Mutating a minibinder against an archaeal DUF309 protein

The target was a DUF309 domain-containing protein from Archaea, possibly a single domain of it. The site considered here was a helical surface with aromatic, aliphatic, polar and charged side chains.

Target sequence: MPQPKARELSQDEMNLLEEGLEEFDNGRYWHAHESWEDLWNSLKRRFAPPEEVLLVQGMIQTSALLLHYENKNHRGVTSQWEKLYPKLQDWGVAWGLDIATHLTAIETFAADVNLWSKDPRGHLFPRA

Starting minibinder, 79 residues: SVLGELTPRERRLFHRKVRRLRRRLAAAGQGEAAVQRARRRLEAAFRRVLASETDPARRERRVEDAAAQVNEEVWEALQ

Predicted structure:
């Protein structure tokens, strides 16, 4: 099955993506959420392809999952995983990001909710 | 109100978060009553941090974390 292909972001949209990546990589998941929410709203306003809108929504949900993991919130982690997986599962690379590798890493946190043995701050968003 | 106990930076954060909550709730068709409920929840979260944390640097980070958590919960409820 062919993977979806992301179209080019505007410069302002790319800046929002990169701002969120910096915040994410520094463990400030709430700030990453805000930058990516602005990106998500920009995509919706310009009627971007639905799969790209869902991709950004899924990325936000990975940051929310890691925040819930930090708080040992089993239900929060599980709920976010169930919502984000169908949004991200078919992507390989988008906008210079390795979505497939990111999703695999997030899955390891979702699977660890009985142990809470991992450190989310050790996970950086993979670049392609 | 809790605003008088906040630093200028914390006050700017509070107002920025309220603006984001208002935009988010408006986009979901929610009215001013929902905005006021979310604002009161944010105030309560800030008040709990101020009551429990005395170190200025840790307080600022915990206030940011508390604000982020309220925003996340509101956003999640709308998905």
């Amino acid at each position: 099955m062919p993977q979806p292909k992301a179209r080019e972001l505007s410069q302002d949209e790319m800046n929002l993506l990169e701002e969120g990546l910096e915040e994410f990589d520094n463990g400030r998941y709430w700030h990453a959420h805000e930058s990516w929410e602005d990106l998500w709203n920009s995509l919706k306003r310009r009627f971007a392809p639905p799969e790209e809108v869902l991709l950004v929504q899924g990325m936000i949900q990975t940051s929310a999952l890691l925040l819930h993991y930090e708080n040992k919130n089993h239900r929060g982690v599980t709920s976010q995983w169930e919502k984000l997986y169908p949004k991200l599962q078919d992507w390989g690379v988008a906008w210079g990001l390795d979505i497939a590798t990111h999703l695999t890493a997030i899955e390891t946190f979702a699977a660890d909710v009985n142990l809470w043995s991992k450190d989310p701050r050790g996970h950086l968003f993979p670049r392609a | 109100s809790v605003l008088g106990e906040l630093t200028p930076r914390e006050r700017r954060l509070f107002h920025r978060k309220v603006r984001r909550l208002r935009r988010r709730l408006a986009a979901a068709g929610q009215g001013e009553a929902a905005v006021q409920r979310a604002r009161r929840r944010l105030e309560a979260a800030f008040r709990r941090v101020l009551a429990s944390e005395t170190d200025p640097a840790r307080r600022e980070r915990r206030v940011e974390d508390a604000a982020a958590q309220v925003n996340e919960e509101v956003w999640e409820a709308l998905q």

All structures and effects on binding were computed, and none was measured. Each trial mutated the parent sequence, meaning the best design up to that point.

Trial 1 made A68F/W75F in binder helix 3. The starting design could not be placed reliably on the target, so Ala68 and Trp75 had no assignable contacts. With these mutations, affinity was expected to decrease. The variant could not be placed either, leaving the result unexplained.

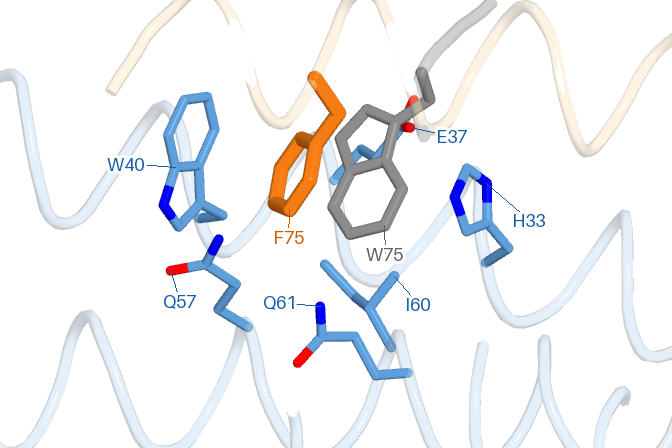
W75F, with the old side chain in gray, the new one in orange, and target residues including His33, Trp40 and Ile60 in blue. Dashes in these pictures mark polar contacts in a single prediction; some don't hold up in repeat predictions, and the text doesn't count them.

Trial 2 made E76F, replacing a helix 3 glutamate whose partners were unknown. The mutation was predicted to hurt binding. No dependable pose emerged to suggest why.

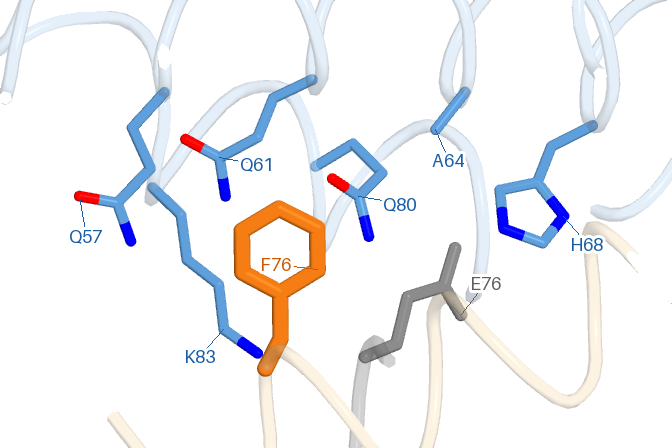
E76F with target Ala64, His68, Gln80 and Lys83.

Trial 3 made Q79I at the binder's last residue, a loop glutamine also without defined contacts. Predicted affinity declined from that of the parent sequence. The placement remained uncertain.

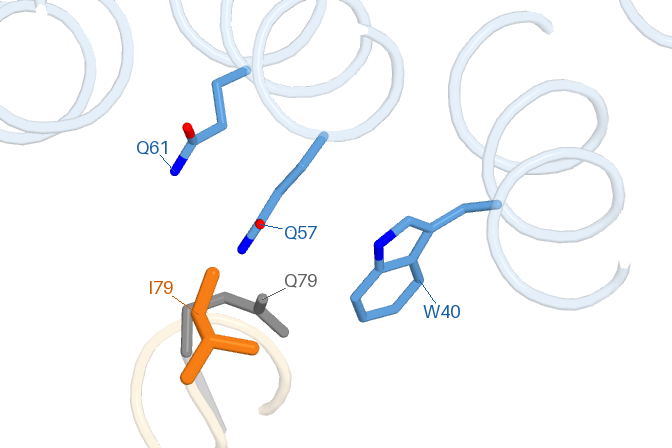
Q79I with target Trp40, Gln57 and Gln61.

Trial 4 made W75Y, exchanging the indole of Trp75, still without known partners, for a smaller phenol. Computed affinity went down. There were again no trustworthy contacts to interpret.

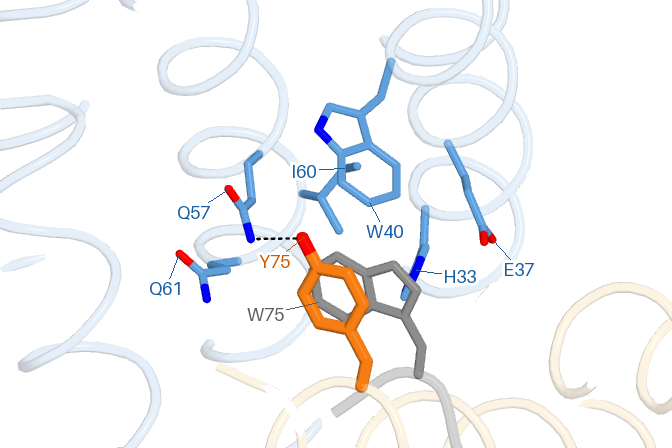
W75Y with target His33, Glu37, Trp40 and Ile60.

Trial 5 made E76S, putting a small, neutral side chain in place of the unplaced Glu76. Introducing it decreased predicted affinity. The pose stayed unresolved, but removing this charge was apparently no help in itself. The starting design remained the parent sequence.

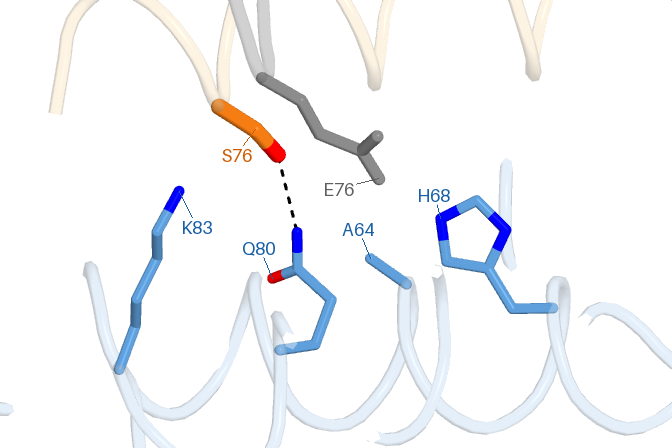
E76S with target His68, Gln80 and Lys83.

Trial 6 made R24N/E76D, in helices 1 and 3, where neither old residue had established contacts. In silico, affinity improved over the parent sequence, and both mutations were carried forward. The binder now took a well-defined pose. Its Asn24 hydrogen-bonded to target Glu37 and Asn41 and rested against Trp40, while its Asp76 hydrogen-bonded to target Gln80 and formed a salt bridge with Lys83. Shorter polar side chains may have fitted these surfaces better, although neither mutation could be credited alone.

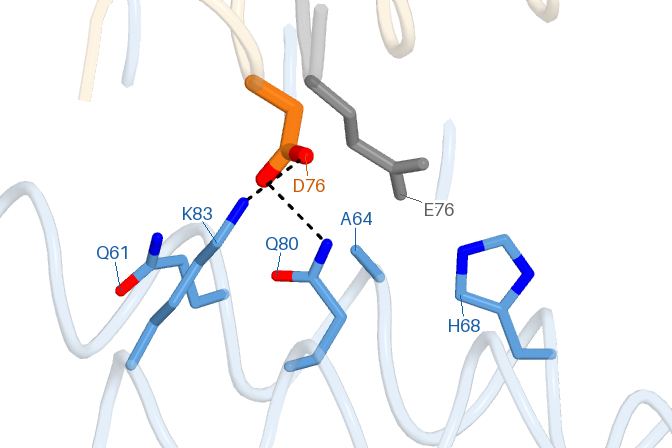
E76D with target His68, Gln80 and Lys83.

Trial 7 made N24R/N71M. Binder Asn24 had engaged target Glu37, Trp40 and Asn41, and Asn71 in binder helix 3 had also hydrogen-bonded to Glu37. Affinity was expected to fall with this pair. Arg24 formed a salt bridge with target Glu37, Met71 found no lasting partner, and binder Asp76 lost its bridge to target Lys83. The new charge pair may not have repaid the lost polar contacts, but the two mutations were not separated.

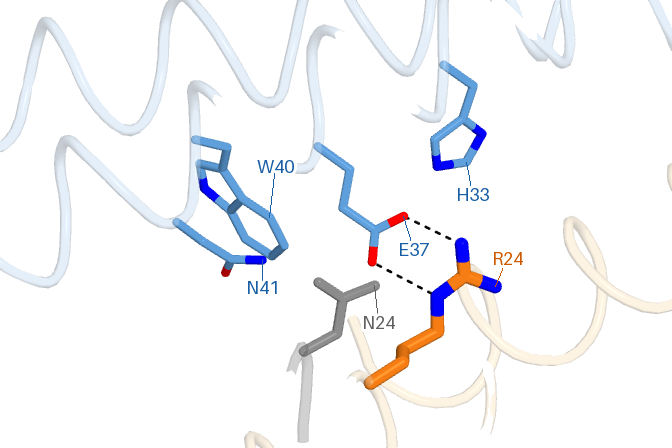
N24R with target Glu37, Trp40 and Asn41.

Trial 8 made K17R in helix 1, where Lys17 had formed a salt bridge with target Glu34. The mutation neither clearly helped nor hurt predicted binding. In a shifted pose, Arg17 paired with target Glu34 and Glu37 and lay against Trp30. The extra contacts brought no evident gain, perhaps because exposed salt bridges compete with water.

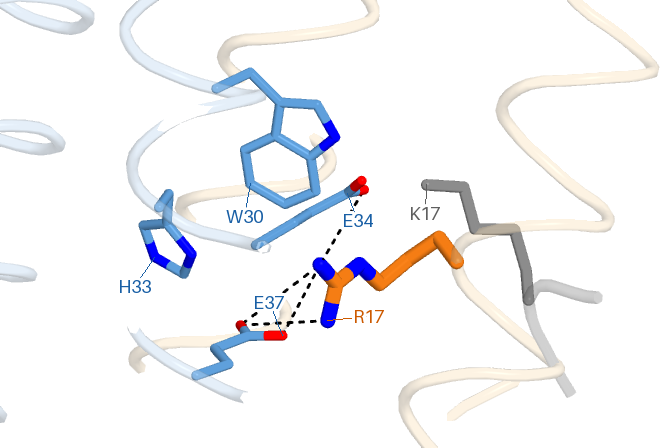
K17R with target Trp30, Glu34 and Glu37.

Trial 9 made K17T, replacing the same lysine, the partner of target Glu34, with a short neutral residue. Predicted affinity showed no real departure from the parent sequence. The pose shifted, bringing binder Thr17 and Leu13 against target Trp30, while binder Arg20 traded its backbone hydrogen-bond partner from target Glu34 to Trp30. The salt bridge at position 17 appeared dispensable, though Lys17 was retained.

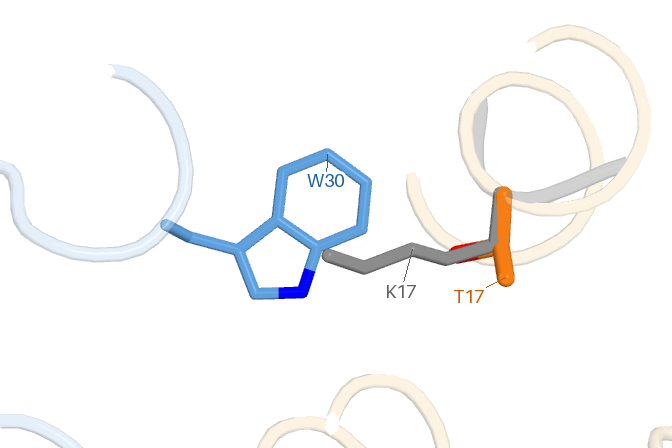
K17T with target Trp30, the old binder superimposed on the new pose.

Trial 10 made R20Y/W75A. Arg20 in binder helix 1 had formed salt bridges with target Glu34, Glu37 and Asp38 and hydrogen-bonded to the Glu34 backbone. Binder Trp75 had nestled among target His33, Glu37, Trp40, Gln57, Ile60 and Gln61. Computed affinity went sharply down, and the binder could no longer be placed reliably. Losing both a complementary charge and a broad aromatic surface probably explained this, in unknown proportions.

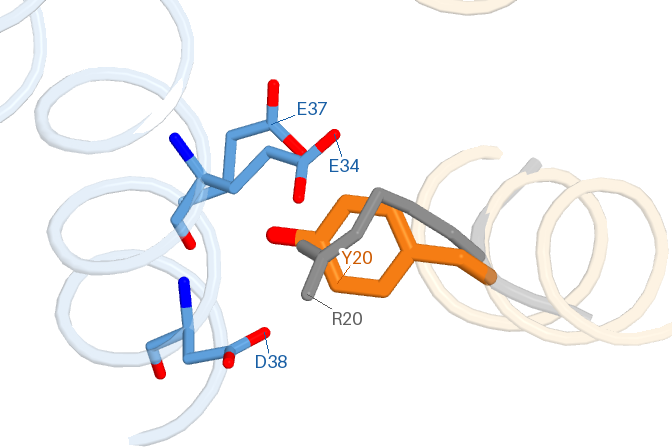
R20Y with target Glu34, Glu37 and Asp38, the variant superimposed on the earlier pose.

Trial 11 made K17G/A28L in helix 1. Lys17 had paired with target Glu34, and Ala28 had only grazed target Lys44. Introducing these mutations decreased predicted affinity. Gly17 just brushed target Trp30, Leu28 gained no firmer hold on Lys44, and binder Arg20 lost its bridge to target Asp38. Since threonine had been tolerated at 17, helix loosening by glycine or unhelpful bulk at 28 seemed likelier causes than the missing charge.

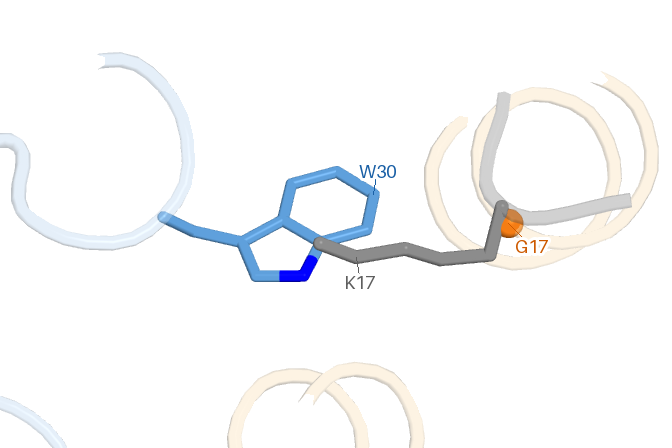
K17G with target Trp30, the old binder superimposed on the new pose.

Trial 12 made N24H at the asparagine that hydrogen-bonded to target Glu37 and Asn41 and touched Trp40. In silico, affinity was on par with the parent sequence, which kept Asn24. His24 held the Trp40 contact without the hydrogen bonds, and a shift in pose let binder Arg16 pair with target Glu34. Either those hydrogen bonds mattered little or contacts elsewhere compensated.

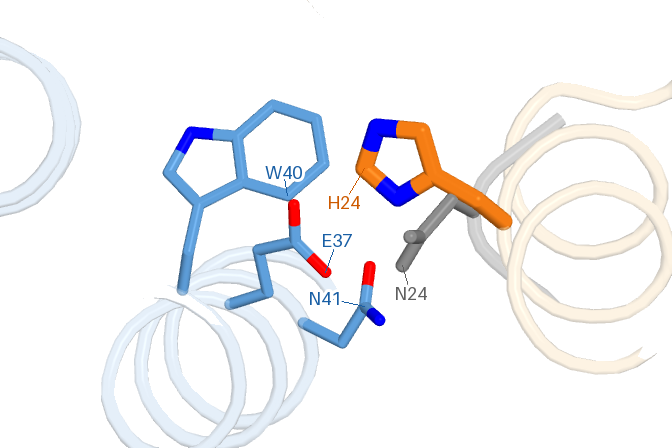
N24H with target Glu37, Trp40 and Asn41.

Trial 13 made A27W/D76Q. The backbone of Ala27 in helix 1 had hydrogen-bonded to target Lys44, and binder Asp76 had engaged target Gln80 and Lys83. With these changes, affinity was expected to decrease. The binder adopted a different pose, with Trp27 among target Tyr29, Trp30, His33, Ser63, Ala64 and Leu67 and hydrogen-bonded to the Ile60 backbone. Binder Gln76 had no persistent contact. The extensive new packing apparently did not make up for the arrangement it replaced, though either mutation could have been responsible.

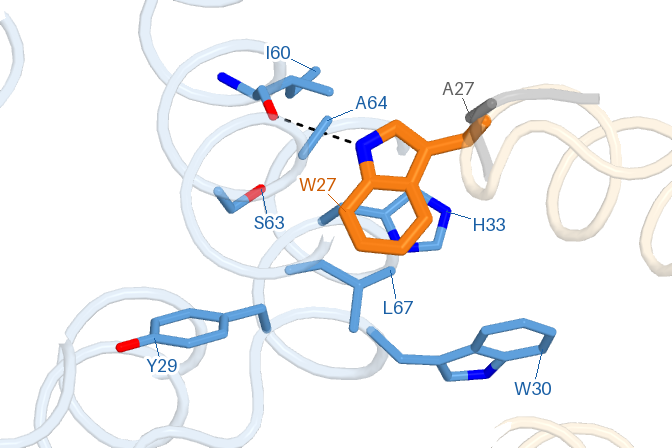
A27W with target Tyr29, Trp30, His33 and Ile60, the old binder superimposed on the new pose.

Trial 14 made E72Q/D76F in helix 3. Glu72 had lain against target Trp30 and Ala64, and Asp76 had bonded to target Gln80 and Lys83. The pair was predicted to hurt binding severely, and no reliable pose remained. Loss of the carboxylate facing Lys83 was a plausible cause, consistent with trial 13, but it was not isolated.

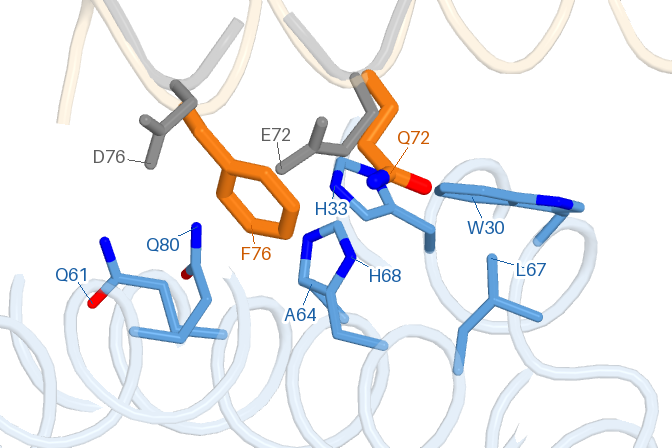
E72Q/D76F with target Trp30, Ala64 and Gln80, the variant superimposed on the earlier pose.

Trial 15 made K17E, reversing the charge that faced target Glu34. Predicted affinity declined steeply from the parent sequence, and the pose became uncertain. Because arginine and threonine had both been tolerated, repulsion from the target's acidic patch was a likelier reason than the lost salt bridge.

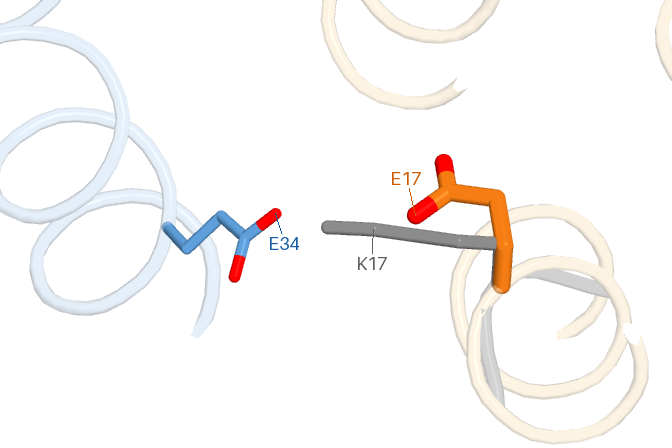
K17E with target Glu34, the variant superimposed on the earlier pose.

Trial 16 made A68I in helix 3, where Ala68 had touched target Trp30. Computed affinity went up, and the mutation joined R24N/E76D in the parent sequence. In a shifted pose, Ile68 reached target Trp30, His33, Ala64, Leu67 and His68. Binder Leu13 and Lys17 also met Trp30, and binder Arg16 replaced Lys17 in pairing with target Glu34. The branched side chain probably filled this largely hydrophobic patch better than a methyl group. Phenylalanine had been tried here only alongside W75F in the starting design, so the value of still more bulk was unclear.

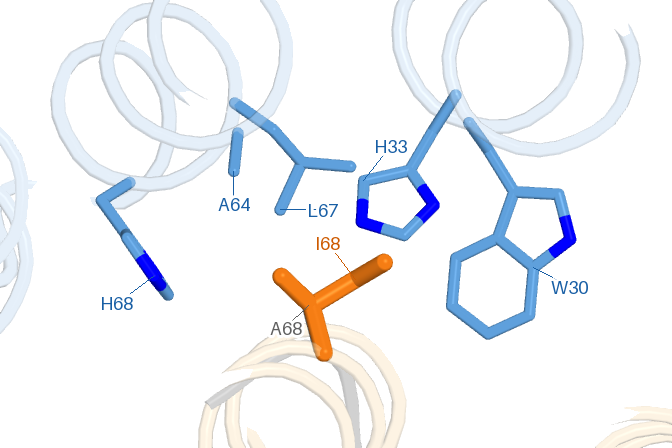
A68I with target Trp30, His33, Ala64, Leu67 and His68, the old binder superimposed on the new pose.

Trial 17 made Q69I at the next helix 3 position, where Gln69 had hydrogen-bonded to target Asn73. Introducing it greatly decreased predicted affinity. Binder Ile69 and Asp65 now both leaned on target His68. Isoleucine's side chain cannot form the hydrogen bond, which suggested a polar preference here, although the contacts did not fully explain so large a drop.

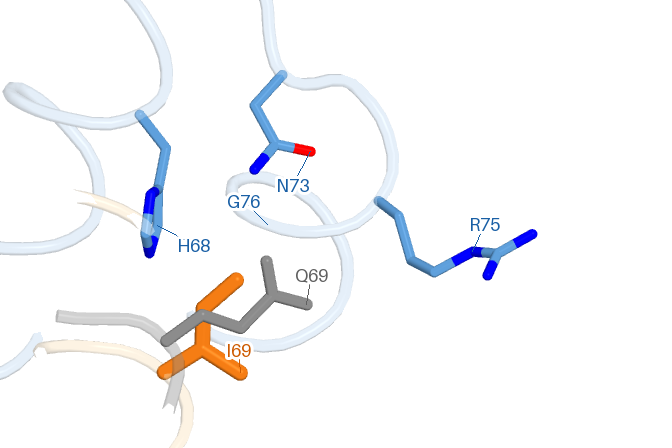
Q69I with target His68, Asn73, Arg75 and Gly76.

Trial 18 made R20L. In this parent sequence, Arg20 had formed salt bridges with target Glu37 and Asp38, lain along Glu34 and hydrogen-bonded to its backbone. In silico, affinity declined. Leu20 kept only the packing against Glu34, suggesting that arginine's charge and hydrogen bonding mattered beyond the surface it covered.

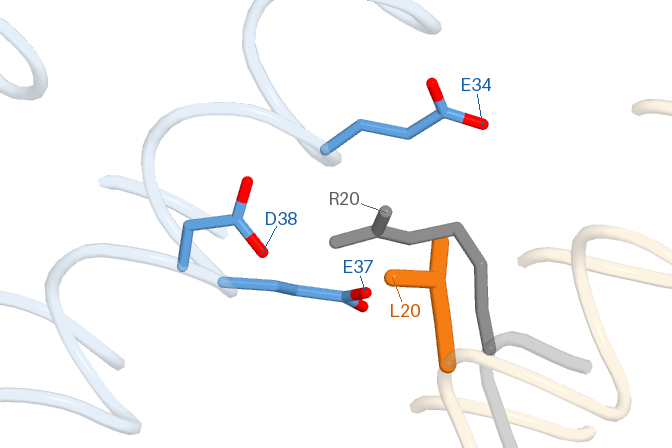
R20L with target Glu34, Glu37 and Asp38.

Trial 19 made E72I, at a glutamate that by then hydrogen-bonded to target His33 and touched Gln80. With this mutation, affinity was expected to increase, and it was kept. Ile72 sat against target His33 and the pose shifted. Binder Asn24 and Ala27 gained contact with target Trp40, and binder Lys17 paired with target Glu34 again in place of Arg16, while binder Leu13 and Lys17 left target Trp30. A nonpolar residue was probably easier to bury here than a carboxylate, though the shift may also have contributed.

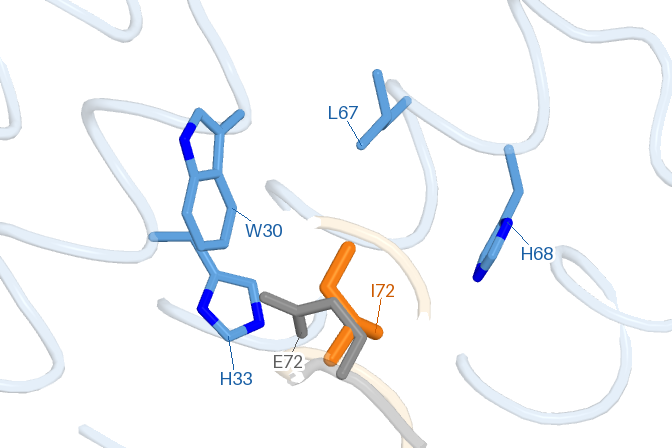
E72I with target Trp30, His33, Leu67 and His68, the old binder superimposed on the new pose.

The best design overall carried R24N/A68I/E72I/E76D. It was predicted to bind far better than the starting design, with a confidently modelled interface.

Final sequence: SVLGELTPRERRLFHRKVRRLRRNLAAAGQGEAAVQRARRRLEAAFRRVLASETDPARRERRVEDAAIQVNIEVWDALQ

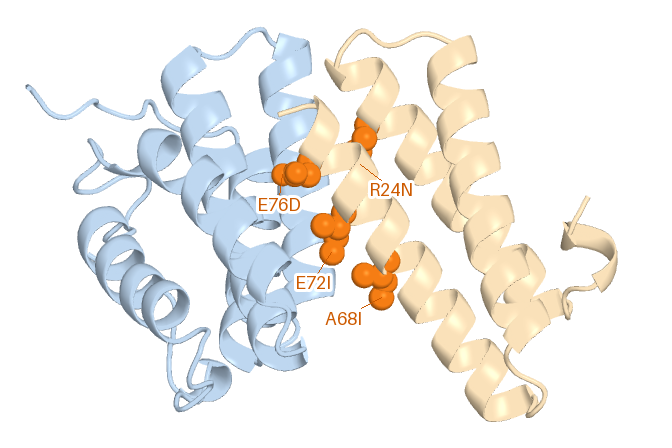
The final complex, with the target in pale blue, the binder in pale orange and the side chains changed from the start as orange spheres.

The predictions favored a binder that met the target's acidic patch with positive and polar residues on helix 1. Binder Arg20 spanned target Glu34, Glu37 and Asp38, flanked by binder Lys17 at Glu34 and Arg23 at Asp38. Position 17 accepted lysine, arginine or threonine, and position 24 accepted asparagine or histidine against target Trp40.

On helix 3, they favored isoleucine at 68 and 72, against target Trp30 and His33, and tryptophan at 75, across the surface around target Trp40 and Ile60. Polar residues bordered this core, with binder Asn71 at target Glu37, binder Asp76 at target Gln80 and Lys83, and binder Gln79 at target Gln57. The predictions argued against a negative charge at binder position 17, aliphatic replacements for Arg20, Gln69 or Gln79, and smaller side chains at 75. Giving up Asp76 also looked unfavorable, although that evidence came only from paired mutations.